Nanobody substitutions against a Bacillus YlbF family regulator

The target was a YlbF family regulator from Bacillus.

Target sequence: MKALLEQGPALETIIRGSREYQLLRKLAAEINADPAARQLIEDFRSIHHLLQEKQIRGENLSPADIQKLQVLESGLMQNPKTASYLQAEEQIFQAIQELNMMLARPMDEIYSGV

Starting nanobody, numbered sequentially along the chain: EVQLVESGGGLVQPGGSLRLSCAASGFFFILASMSWVRQAPGKGLEWIGRISKLSIKSYNPSLKSLVTISRDNSKNTLYLQMNSLRAEDTATYYCAKGAGGSDDSTHSGGFDYWGQGTTVTVSS

Here is the predicted structure of the unmutated complex.
């Protein structure tokens, strides 16, 4: 397994040099310089954290919780800066998920044989 | 307890269309990223696509023209629309819940819950 882990720094370098990562850095700076865009991101993170706390406590989501989340999601997708940022972020997360599935294939083959 | 139940599989002719559903319960569906994965007979798992908690969609490039993922948060249901189906699309189709929490940056690139699957057969 040591040889597998030794590949990690090369993968990190590829991510840091990617067009998607460089776009994220640019958009992060533009969002931070735009109070309206920054507030959208902060509000979304705050409501998301609050709802996750409710889940941990075993509480249900209210219709008001759902409506507030939907309004913030719509705002994020209508603002060009935050929408572009979230799409670039998603592309990176998706590539990492595909890599994880590839790395898991040897174990998947063992489990499907049992 | 988390449960994912796929439905809508069956026999379809080549060139046909099919919509699969995944009913979710036991977690806050609106906070989760969801994926579709398939396994053809005798093959490994193949990722189809993902829809984030913000409804941002990502697809396996080889399947992008054939599939559409959507979600209905009011019904806790994930959907997979498949068009122009081919014999090689014969597989068991699974929905899967992303393992990430609120900070889904990279550290949870796996799935923590899977459905039992629904079988799609494309044959004339």
């Amino acid at each position: 397994m040591k040889a597998l882990l030794e590949q990690g720094p090369a993968l990190e370098t590829i991510i840091r040099g990617s067009r998607e990562y460089q776009l994220l850095r640019k958009l992060a700076a533009e969002i931070n310089a735009d109070p309206a865009a920054r507030q959208l991101i902060e509000d979304f993170r705050s409501i998301h954290h609050l709802l996750q706390e409710k889940q941990i406590r075993g509480e249900n989501l209210s219709p008001a919780d759902i409506q507030k989340l939907q309004v913030l999601e719509s705002g994020l997708m209508q603002n060009p800066k935050t929408a572009s940022y979230l799409q670039a972020e998603e592309q990176i997360f998706q590539a990492i998920q595909e890599l994880n599935m590839m790395l898991a294939r040897p174990m998947d083959e063992i489990y499907s044989g049992v | 307890e988390v449960q994912l139940v796929e439905s809508g599989g069956g026999l379809v002719q080549p060139g046909g269309s099919l919509r699969l559903s995944c009913a979710a319960s036991g977690f806050f569906f609106i906070l989760a990223s969801m994926s579709w994965v398939r396994q053809a007979p005798g093959k490994g798992l193949e990722w189809i696509g993902r829809i984030s908690k913000l409804s941002i969609k990502s697809y396996n490039p080889s399947l992008k023209s054939l599939v559409t993922i959507s979600r209905d948060n009011s019904k806790n249901t994930l959907y997979l629309q498949m068009n122009s189906l081919r014999a090689e699309d014969t597989a068991t189709y699974y929905c899967a819940k992303g393992a990430g929490g609120s900070d889904d940056s990279t550290h949870s690139g796996g799935f923590d819950y899977w459905g039992q699957g629904t079988t799609v057969t494309v044959s004339s």

Every structure and effect described here was predicted by computer, and none was measured.

1. The F27T, F28H, R50S mutant was predicted to bind more weakly than the starting nanobody, which remained the running best. In CDR1, F27 had only grazed target Q55, but F28 had lain against target K54, Q55, N60 and L61. In CDR2, R50 had formed a salt bridge with target E90. The mutant could not be placed reliably on the target. A more polar ring at 28 and the lost charge at 50 were both plausible causes.

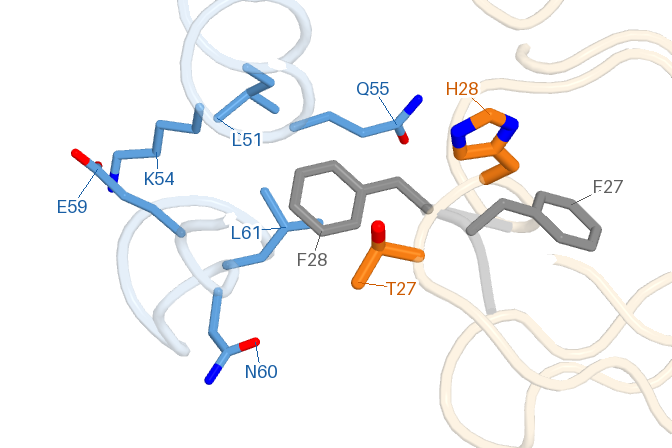
F28H and F27T laid onto the earlier pose near target K54, Q55, N60 and L61, with old side chains gray, new ones orange and target residues blue. Only one of the repeated predictions is pictured each time, with dashes for its possible hydrogen bonds; the text goes by what most predictions agree on, which may be fewer bonds.

2. F28D with T106G weakened predicted binding to the target. Before the change, the F28 ring had covered the target patch around Q55 and L61, and T106 in CDR3 had rested on target F93. No dependable binding mode emerged afterward. A short, charged aspartate is a poor replacement for a phenyl ring, and glycine has no side chain, so either could have contributed.

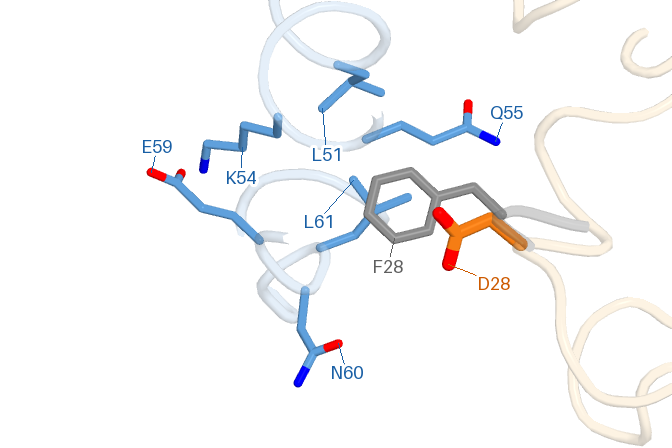
F28D beside target L51, K54, Q55, E59, N60 and L61.

3. If tested, H107F would be expected to come out ahead of the running best. The histidine in CDR3 had made no lasting contact, whereas the phenylalanine settled against target F93. A more hydrophobic ring probably suited this aromatic spot on the target helix. H107F was carried forward.

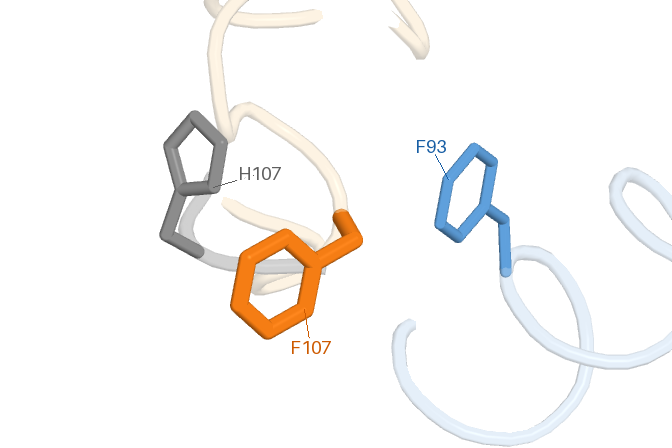
H107F beside target F93, with the old binder laid onto the new pose.

4. Set against the running best, the G100D mutant was computed to bind about equally well. Neither glycine nor aspartate at this CDR3 position engaged the target consistently, which may be why the extra charge was tolerated. The running best kept its glycine.

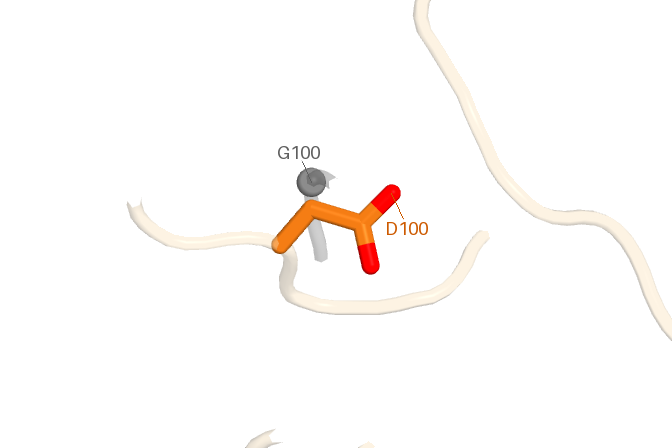
G100D, with no target residue close enough to be drawn.

5. S35H weakened modelled binding and was dropped. The serine in CDR1 had made a hydrogen bond to target Q97. Histidine pressed against target F93 and Q97 but lacked that bond. The added bulk apparently did not make up for losing a small, well-placed hydroxyl group.

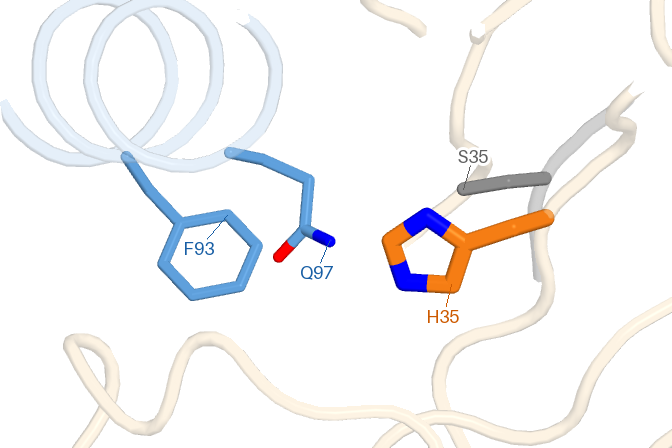
S35H beside target F93 and Q97.

6. In a test, K57S would be expected to finish about level with the running best. This CDR2 position had no persistent partner on the target as either lysine or serine, so the long, positively charged side chain seemed to contribute little. K57 stayed.

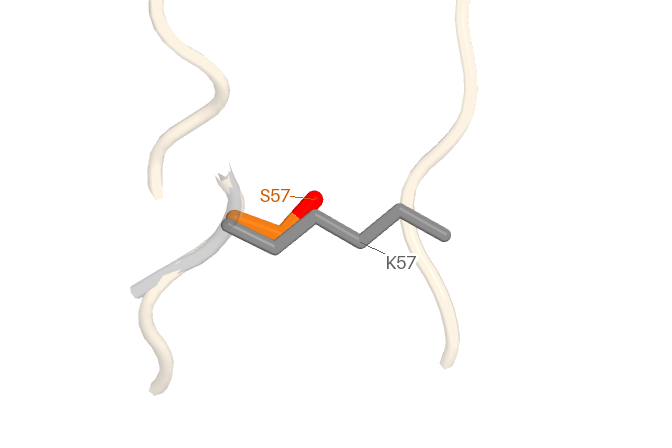
K57S, with no target residue near enough to appear.

7. The I56Y, D103W, F111E mutant was a weaker predicted binder than the running best. I56 in CDR2 had nestled against target M77, L86 and E90. In CDR3, D103 had skimmed target R45 and H48, while F111 had leaned on target Q97 and M101. The mutant's position was too uncertain to read new contacts. Putting a charge beside the target's methionine could have been costly, as could crowding from the larger rings.

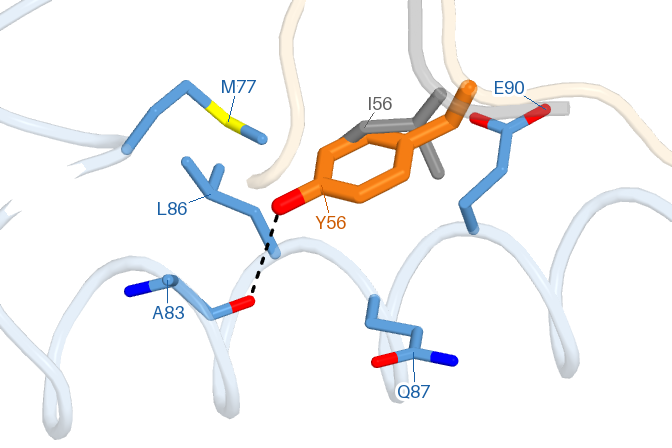
I56Y among target M77, A83, L86, Q87 and E90.

8. Together, L31D, S35A and S102A greatly weakened predicted binding. In the running best, L31 in CDR1 sat against target H48 and L51, S35 hydrogen-bonded to target Q97, and S102 in CDR3 had no stable contact. No trustworthy complex was obtained for the mutant. Charging a hydrophobic contact at 31 and removing the hydroxyl at 35 were the likeliest problems, though their effects could not be separated.

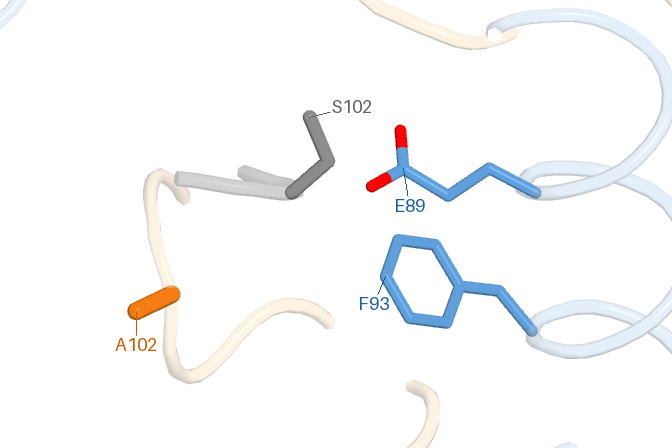
S102A laid onto the earlier pose, near target E89 and F93.

9. If tested, G100D with D104I would be expected to roughly match the running best. D100 only brushed target Q52. Further along CDR3, D104 had lacked a regular partner, but isoleucine reached a hydrophobic patch formed by target I41, F44, L76 and L86. Meanwhile, binder F111 lost its contact with target M101, so gain and loss may have offset each other. The running best was unchanged.

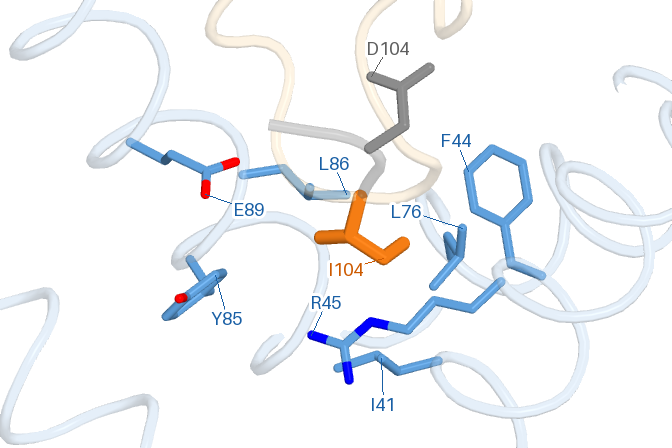
D104I near target I41, F44, L76 and L86, with the old binder laid onto the new pose.

10. Compared with the running best, the I30V, S58D mutant was predicted to bind less tightly. I30 in CDR1 had touched target L69, and S58 in CDR2 had hydrogen-bonded to target E90 while resting against target Q94. The new arrangement could not be modelled with confidence. Aspartate might have repelled the target's glutamate, and the shorter valine might have fallen short of its leucine.

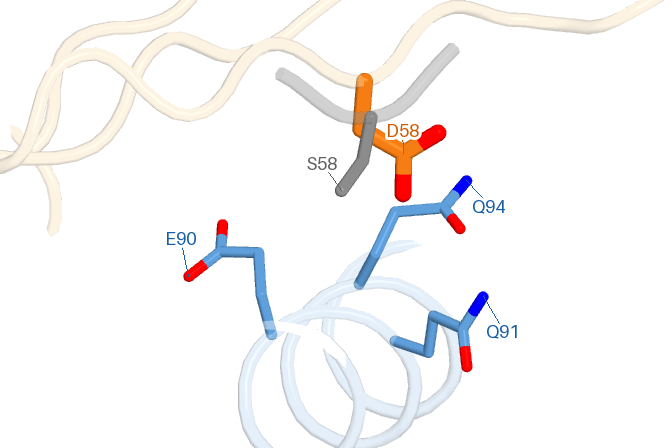
S58D beside target E90, Q91 and Q94.

11. S102G left computed binding essentially unchanged and was not adopted. Neither the serine in the running best nor the glycine replacing it held a steady contact with the target. This suggested that the side chain was dispensable, and that the large loss in mutant 8 had more likely come from L31D, S35A or both.

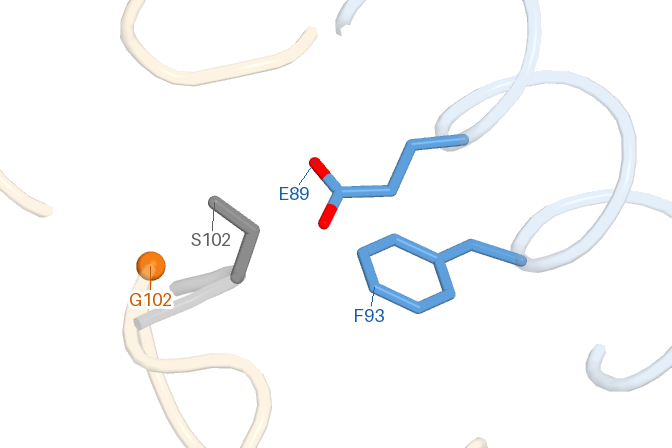
S102G near target E89 and F93.

12. The combination of G100D, D104I and T106G was expected to come out ahead if tested, and it became the running best. None of the replaced residues had been in steady contact. Now D100 grazed target Q52, I104 lay against target I41, F44, R45 and L86, and G106 stayed unengaged. Elsewhere, binder S105 gained a hydrogen bond to target E89, and framework L45 and W47 picked up target M101 and Q97 respectively, although binder F111 again lost M101. Only T106G distinguished this from mutant 9, so it made the difference in this setting, perhaps by letting the loop bend into a better fit.

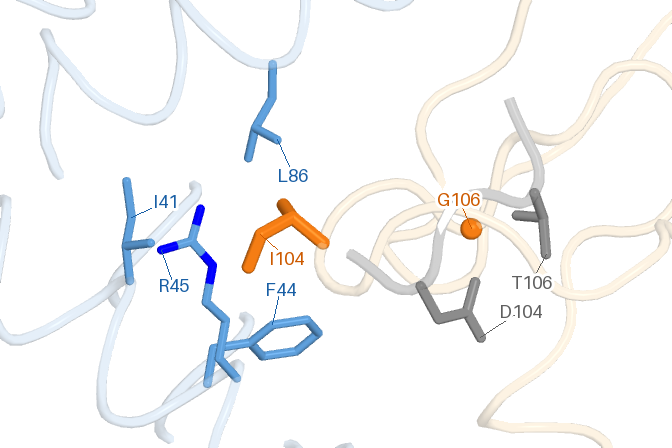
D104I and T106G with target I41, F44, R45 and L86, the old binder laid onto the new pose.

13. The F27S, L31F, L54F mutant was predicted to bind far more weakly than the running best. F27 had made only glancing contact with target Q55, but L31 had fitted against target L51 and Q52, and L54 in CDR2 had sat among target F44, E73, L76 and L86. The mutant had no convincing placement. Phenylalanine is hydrophobic like leucine but larger and more rigid, so one or both leucine sites may have lacked room for it.

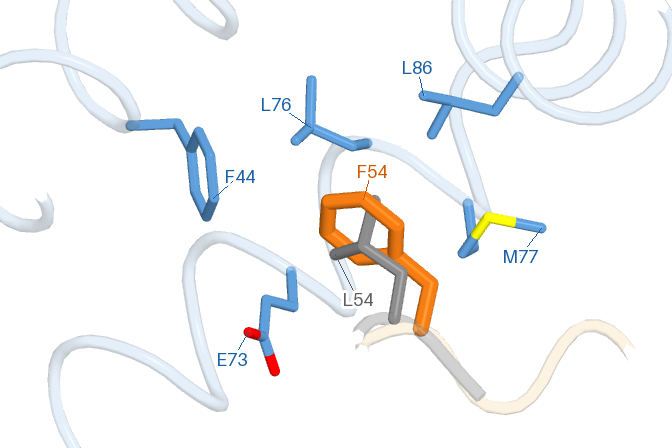
L54F among target F44, E73, L76, M77 and L86.

14. I56Y, K57R and F107Y together weakened modelled binding. Y56 kept the isoleucine's contacts with target M77, L86 and E90 and added a hydrogen bond to the backbone of target A83, while binder I104 gained target Y85. R57 lost the lysine's faint contact with target E90. Y107 stayed on target F93 but no longer reached target I96 as phenylalanine had. A hydroxyl may have been unwelcome on that hydrophobic surface, but these mixed changes did not clearly explain the result.

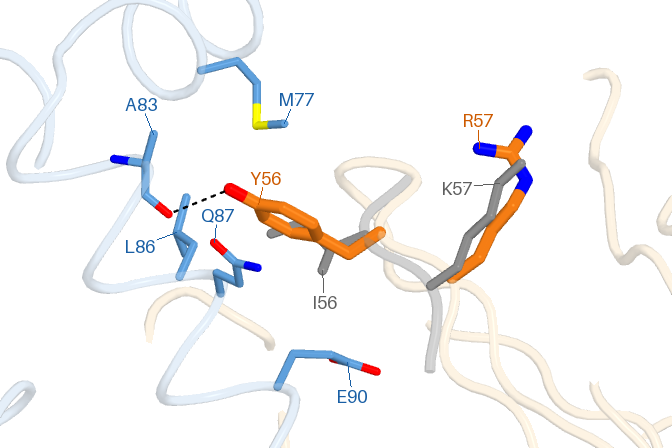
I56Y and K57R near target M77, A83, L86, Q87 and E90.

15. If tested, G98E with D103G would be expected to finish far ahead of the running best, and both were carried forward. Neither CDR3 position had held a stable contact before. Afterward, the binder's E98 just reached target Q97, and G103 remained unengaged. Binder R50, F107 and F111 gained packing against target E90, Q97 and M101 respectively, while L54 slipped off target L76 and F111 off target Q97. The direct contacts did not account for so large a gain. A change in loop shape was one possibility, and neither substitution was tried alone.

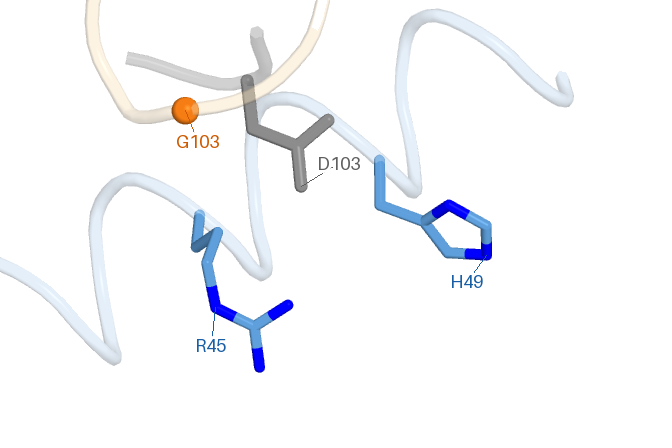
D103G near target R45 and H49.

16. Against the running best, the S52N, K57E, F111N mutant was computed to bind more weakly, and it was set aside. Binder positions 52 and 57 only skimmed target E90, both before and after. N111 lost the phenylalanine's contact with target M101, while binder S105 came away from target F93 and I104 gained target Y85. Losing the ring beside methionine was a plausible cause, although E57 might also have been repelled by target E90.

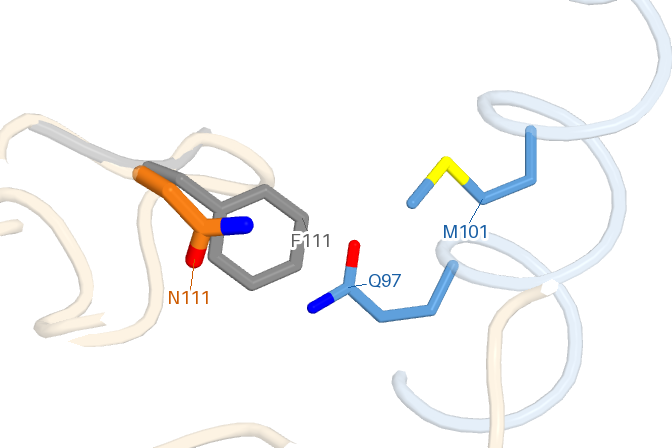
F111N beside target Q97 and M101.

The best design overall was mutant 15, which carried G98E, G100D, D103G, D104I, T106G and H107F, all in CDR3. Its interface was modelled with confidence, and it was predicted to bind far better than the starting nanobody.

Final sequence: EVQLVESGGGLVQPGGSLRLSCAASGFFFILASMSWVRQAPGKGLEWIGRISKLSIKSYNPSLKSLVTISRDNSKNTLYLQMNSLRAEDTATYYCAKEADGSGISGFSGGFDYWGQGTTVTVSS

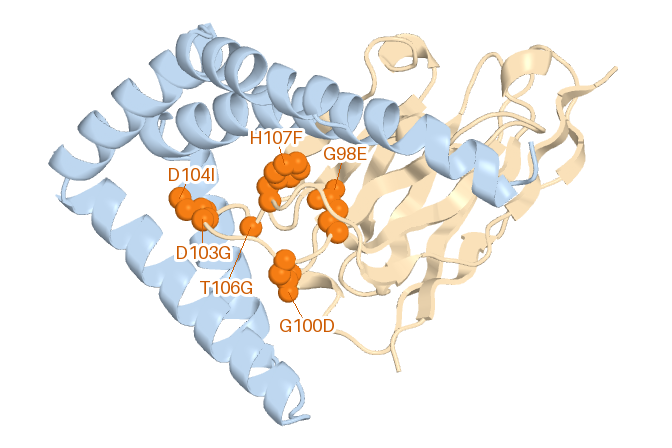
The whole final complex, with the target pale blue, the binder pale orange and the side chains that differ from the start as orange spheres.

For this target, the predictions favored a broad hydrophobic surface with side chains matched in size to each site. Binder phenylalanines served at 28, against the target patch from K54 to L61, at 107, against target F93 and I96, and at 111, against target M101. Framework V37, L45 and W47 gathered around the same methionine. Binder I30 and L31 covered target L69 and L51, while L54, I56 and I104 shared the surface around target I41, F44, M77 and L86.

The favored polar contacts paired binder R50 and S58 with target E90, K53 with target H48, and S105 with target E89. Serine was preferred to histidine at binder position 35. CDR3 residues with little direct contact mattered too, since glycine at 106 helped alongside D100 and I104, and glutamate at 98 and glycine at 103 helped as a pair.

The predictions disfavored mutants with polar or charged residues at binder positions 28, 31 or 111, bulkier rings at 31, 54, 56 or 107, or a lost positive or added negative charge next to target E90. All of those substitutions came in combinations, so the case against any single one remained an inference.